Reading a nanobody interface on a GIY-YIG domain protein

The surface covered by this binder combined aromatic side chains on loops and strands with a neighbouring patch of charged residues. It belonged to a GIY-YIG domain-containing protein from Candidatus Nealsonbacteria bacterium CG02_land_8_20_14_3_00_37_10, and the binder was a 121-residue nanobody.

Target sequence: MTNWYNFSEDLNLVPSTEGVYLLADTYHNVAYAGRADDLRKRLSEHPDPQNSCLRRKNIEYFAFEENSNSESRETELIDKYDPECNRT

Starting nanobody: QVQLVESGGGLVQAGGSLRLSCAASGYTFSNYMMGWFRQAPGKEREGVAAMSWESGRTLYADSVKGRFTISRDKGKNTVYLQMDSLKPEDTATYYCAARDQSVPNPKWSHWGQGTQVTVSS

This is the structural model for those sequences.
Amino acid sequence: MTNWYNFSEDLNLVPSTEGVYLLADTYHNVAYAGRADDLRKRLSEHPDPQNSCLRRKNIEYFAFEENSNSESRETELIDKYDPECNRT
Amino acid sequence: QVQLVESGGGLVQAGGSLRLSCAASGYTFSNYMMGWFRQAPGKEREGVAAMSWESGRTLYADSVKGRFTISRDKGKNTVYLQMDSLKPEDTATYYCAARDQSVPNPKWSHWGQGTQVTVSS
């Protein structure tokens, strides 16, 4: 996961496939790591108004990776980044 | 300093094919993503296809998958969009764009002037 994409420009280029994603602020600090059965649908729902941690953050960027083993990959990303918004 | 010049647009019948070219000058593109966007009258500009210059990894909008192919020729500093099985809904002005991935806030900051594609039924 090396490429950052903007919510304002890039959502329709996200594939409708299983995978994992990162959400980041304007400085690329990773605030959340997640998985989805459909990356396009899930990323189009962000920021989730029900997640107060993400609402407090200025989330402008996402990264994603297509991955059919998304549950294990999500765990690796959470372990690697320890994102604030996954702890709450 | 980056200049992008699109060509290859025109009028084509539904089911036909067209190949767009985007000649780039003024930069080395090793950390760039190149893309094609389109805008129909009264609609927002939307991404069509994108390609990492160095790795060749591609992304496509769902509406064009299987019909459009983005490619590049590094020797000519040129990006292509092969458009097959064209539909009237593909009618739009098509823009080439460049995104520098090495900067802190990457965005599509370089744009061509556009080329018109019209697909008649």

Nothing was measured in a laboratory: every structure and outcome was computed. Numbering ran sequentially along each chain, without an antibody scheme. Each variant was made from the reference, the best design up to that point, and compared with it.

Q101E changed a CDR3 glutamine that only grazed target N3 and W4. It left predicted affinity about the same and was not kept. E101 made a backbone hydrogen bond to target N3, and binder R99 and N105 gained packing on target Y5 and H28, respectively. However, binder M33 and L59 came off Y5, and R99 lost its salt bridge to target E9, so gains and losses may have cancelled.

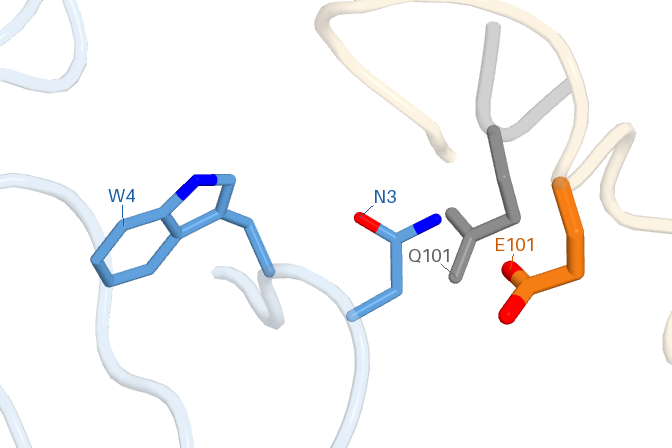
Q101E beside target N3 and W4, with the old side chain gray, the new one orange and target residues blue. In every panel, a dashed line is a polar contact in that particular model; the text counts only contacts that most of the models share.

L59P replaced a CDR2 leucine nestled against target Y5, L13 and F64. The variant looked like a worse binder than the reference in the prediction, and could not be placed reliably. Proline probably filled this hydrophobic patch poorly and may have distorted the backbone.

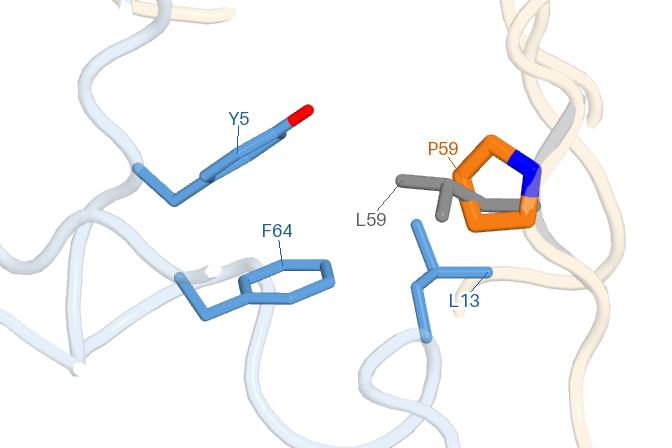
L59P laid onto the earlier design's pose, with target Y5, L13 and F64.

R99V/S102R altered CDR3, where R99 hydrogen-bonded to the backbone of target W4 and formed salt bridges with target E9 and D10, while S102 had no lasting contact. The variant was predicted to bind less strongly than the reference. Its position was uncertain. Removing a positive charge beside two acids was a plausible cause, although neither change was tested alone.

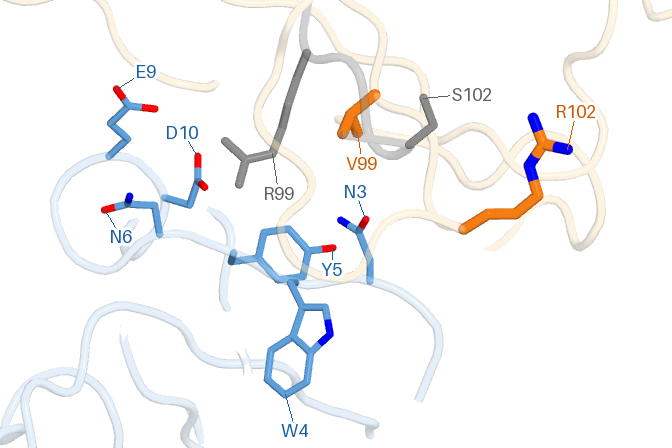
R99V/S102R with target W4, E9, D10 and their neighbours.

P104I changed a CDR3 proline whose backbone hydrogen-bonded to target H28. Computed affinity was essentially unchanged, and proline stayed. Isoleucine made the same bond, which suggested that this contact depended little on the side chain.

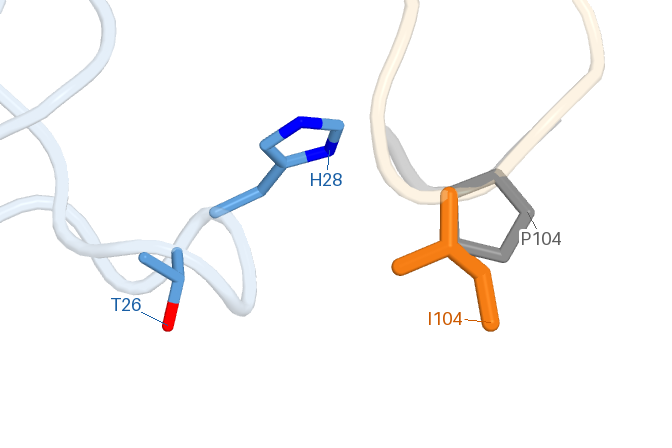
P104I with target T26 and H28.

P104Q/P106A replaced that proline along with binder P106, which rested against target Y61. As modelled, this looked like a poorer binder than the reference. No dependable complex emerged. Alanine may have offered Y61 too little surface, or losing both prolines may have loosened CDR3.

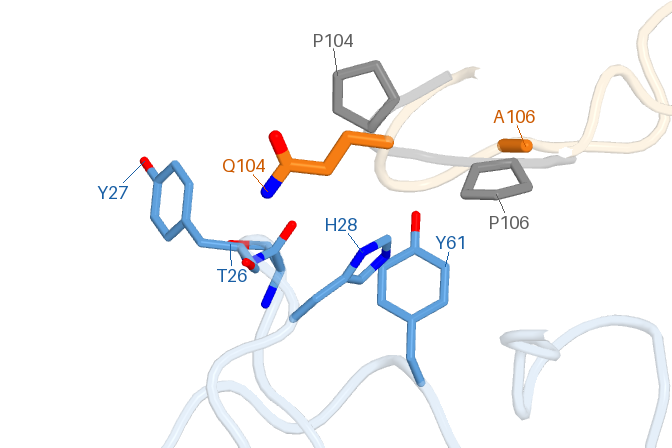
P104Q/P106A laid onto the earlier design's pose, with target T26, Y27, H28 and Y61.

R57M changed a CDR2 arginine that had no consistent partner on the target. The variant was expected to bind more weakly than the reference. Its placement was unresolved, and the contacts did not explain the loss.

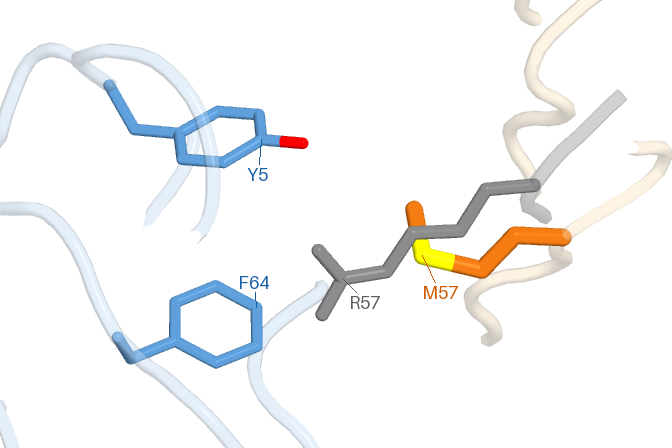
R57M with target Y5 and F64.

R57P/P106F changed the same arginine and the proline lying against target Y61. Together the changes lowered predicted affinity and left no trustworthy arrangement. Proline could have strained CDR2, or phenylalanine could have crowded Y61, but their effects could not be separated.

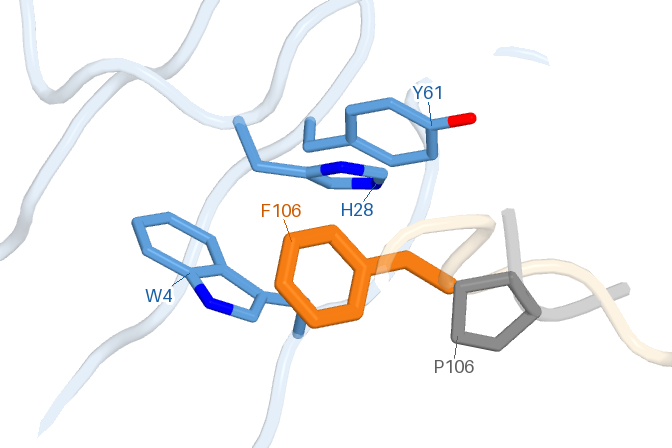
P106F with target W4, H28 and Y61.

L59F put an aromatic ring in place of the leucine touching target Y5, L13 and F64. The prediction made it a worse binder than the reference, with no settled position. Hydrophobicity alone was apparently insufficient, perhaps because the larger, flat ring fitted less well.

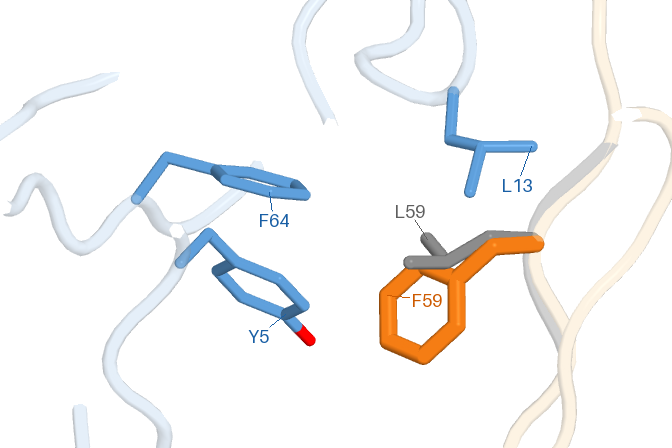
L59F laid onto the earlier design's pose, with target Y5, L13 and F64.

Q101N shortened the glutamine that brushed target N3 and W4. The variant was computed to bind less strongly than the reference, and its contacts were uncertain. Since glutamate had been tolerated, side-chain length may have mattered more than the amide.

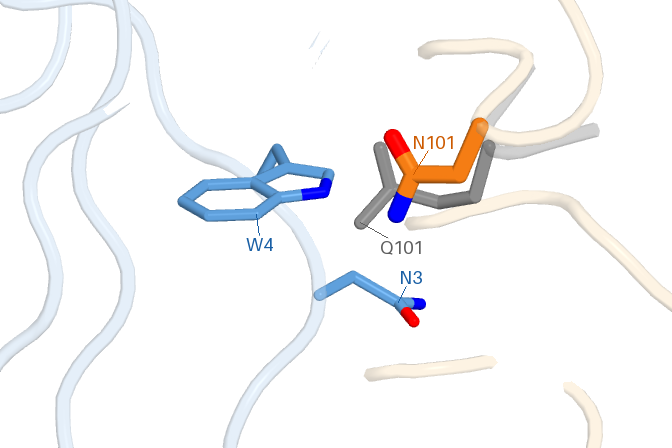
Q101N with target N3 and W4.

M33N replaced a CDR1 methionine lying against target Y5. The change reduced predicted affinity, and no reliable binding geometry was found. A short, polar amide was probably a poor substitute for a flexible, nonpolar chain on an aromatic ring.

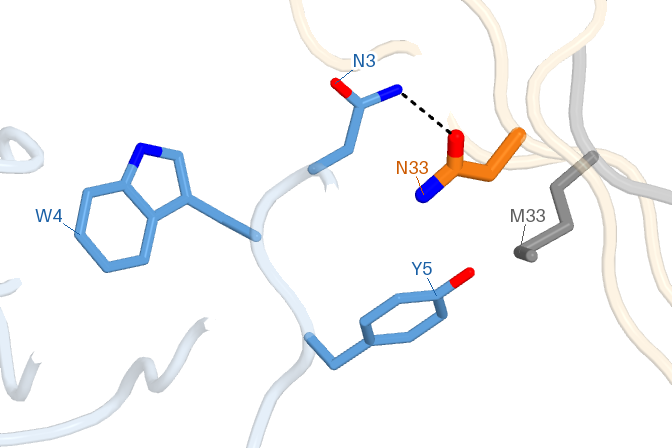
M33N with target N3, W4 and Y5.

R57Y, still made on the starting design, revisited the arginine without a steady contact. The variant looked like a better binder in the prediction and became the reference. Y57 hydrogen-bonded to E66, on a target strand. Its rigid ring likely held the hydroxyl where the acid could accept a bond, something methionine could not offer and flexible arginine had not sustained.

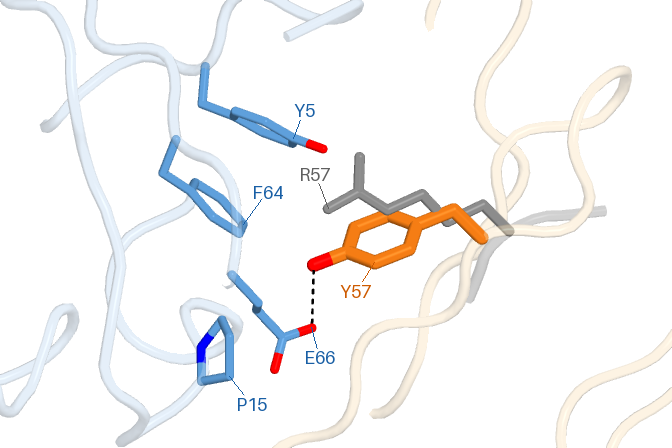
R57Y with target Y5, P15, F64 and E66.

P106I changed the proline that, in this reference, touched both target H28 and Y61. The variant was predicted to bind far more strongly and was carried forward. I106 kept those contacts, reached target W4 and made a backbone hydrogen bond to Y61, while binder W108 gained one to target E9. The branched side chain probably filled the space among the rings, and replacing proline also freed a backbone NH.

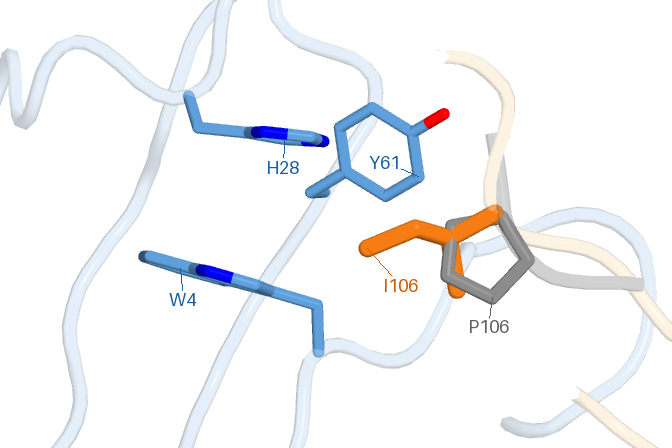
P106I with target W4, H28 and Y61.

I106V trimmed one carbon from the isoleucine set against target W4, H28 and Y61. This lowered modelled affinity, so isoleucine remained. V106 made backbone hydrogen bonds to target N6 and Y61 but lost the ring packing, and binder M33 lost contact with target N3. Isoleucine's advantage therefore seemed to involve its reach, beyond any backbone bonding.

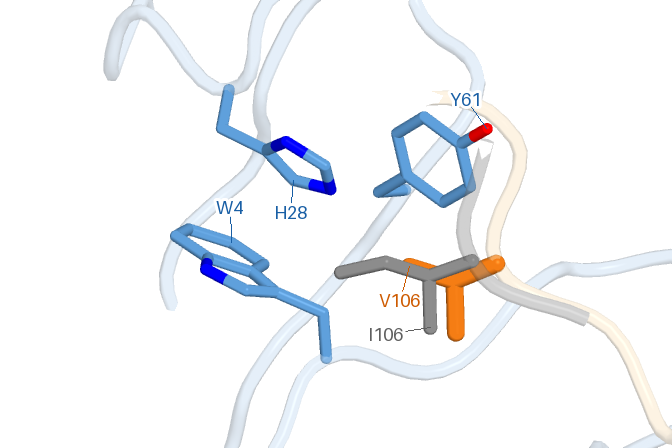
I106V with target W4, H28 and Y61.

L59Y introduced tyrosine where leucine met target Y5, L13 and F64. As predicted, this was a far worse binder than the reference, and it could not be positioned with confidence. Like phenylalanine, tyrosine may have been too bulky, with the possible added cost of burying a hydroxyl.

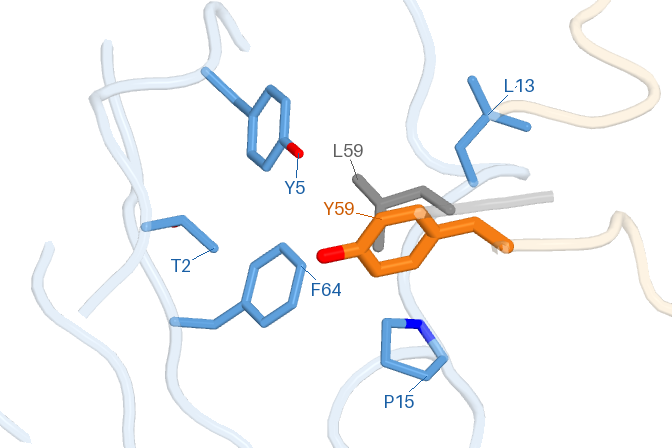
L59Y with target T2, Y5, L13, P15 and F64.

Y57E/W108R exchanged two aromatic residues for charged ones. Y57 had rested on target F64 and bonded to E66, while W108 in CDR3 had lain along target E9 and hydrogen-bonded to both E9 and D10. The variant was computed to bind much less strongly than the reference. E57 instead touched target T2 and bonded to N3 and Y5, and R108 found no stable partner. Binder F37 and S109 picked up target E9, and binder P104 met target Y27, but binder R99 and I106 lost their hold on target W4, as Q101 did on N3. The interface seemed to have shifted, possibly through repulsion from E66, loss of the tryptophan, or both.

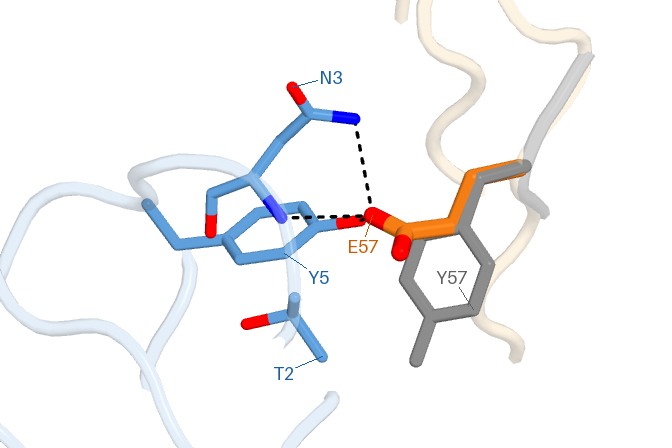
Y57E with target T2, N3 and Y5, the old binder laid onto the new pose.

Y57R/N105A removed the tyrosine contacting target F64 and E66, together with a CDR3 asparagine that now only skimmed target E60 and Y61. The pair sharply lowered predicted affinity and gave no dependable complex. Undoing the earlier tyrosine gain probably contributed, although a cost from N105A could not be excluded.

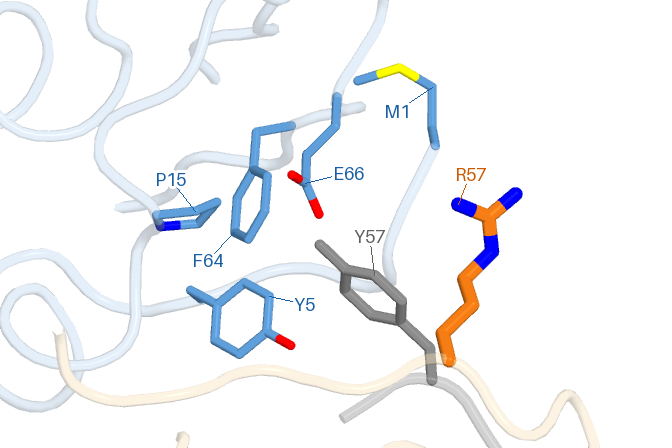
Y57R with target M1, Y5, P15, F64 and E66.

S52I/R99K changed a CDR2 serine that scarcely reached target N3 and the arginine engaging target W4, E9 and D10. The modelled variant looked like a better binder than the reference and replaced it. I52 packed against N3. K99 kept the bond to the W4 backbone and the D10 salt bridge, gave up E9, and hydrogen-bonded to target N6. Binder M33 lost its N3 contact, and W108 its backbone bond to E9. Added packing or a better-placed charge could have outweighed these losses, but neither change was isolated.

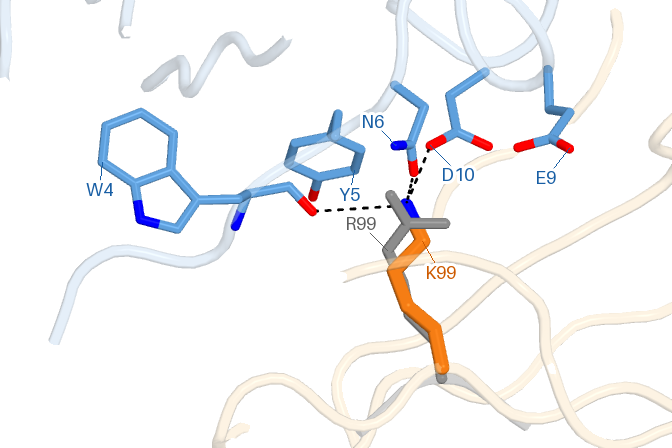
R99K with target W4, Y5, N6, E9 and D10.

The best design overall thus carried S52I/R57Y/R99K/P106I. It was predicted to bind far better than the start, with a confidently modelled interface.

Final nanobody: QVQLVESGGGLVQAGGSLRLSCAASGYTFSNYMMGWFRQAPGKEREGVAAMIWESGYTLYADSVKGRFTISRDKGKNTVYLQMDSLKPEDTATYYCAAKDQSVPNIKWSHWGQGTQVTVSS

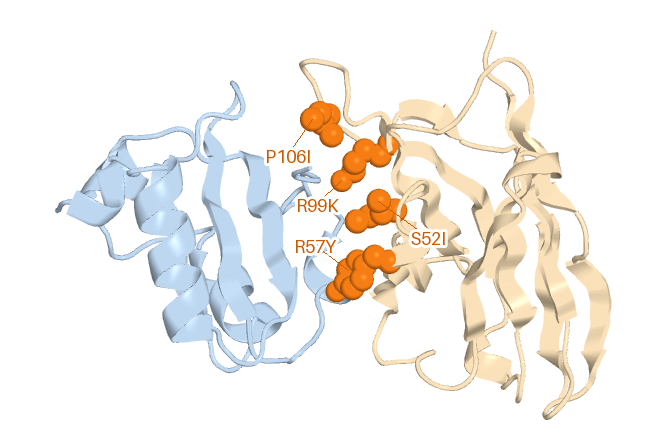
The whole final complex, with the target pale blue, the binder pale orange and the side chains of S52I/R57Y/R99K/P106I as orange spheres.

The predictions favored closely fitted nonpolar side chains against the target's rings: isoleucine at binder 106 for W4, H28 and Y61, leucine at 59 for Y5, L13 and F64, and methionine at 33 for Y5. They also favored tyrosine at 57, which joined packing on target F64 with a bond to E66. Target E9 and D10 were best met by tryptophan at 108 and a positive residue at 99, with lysine there favored in company with isoleucine at 52. In the framework, the untested G47 and D62 contacted target N12 and R40, although binder K65 placed a like charge near R40.

Position 104 tolerated isoleucine, and 101 tolerated glutamate. The predictions argued against rings or proline at 59, methionine at 57, asparagine at 33 or 101, shortening the isoleucine at 106, and trading the aromatics at 57 and 108 together for charges.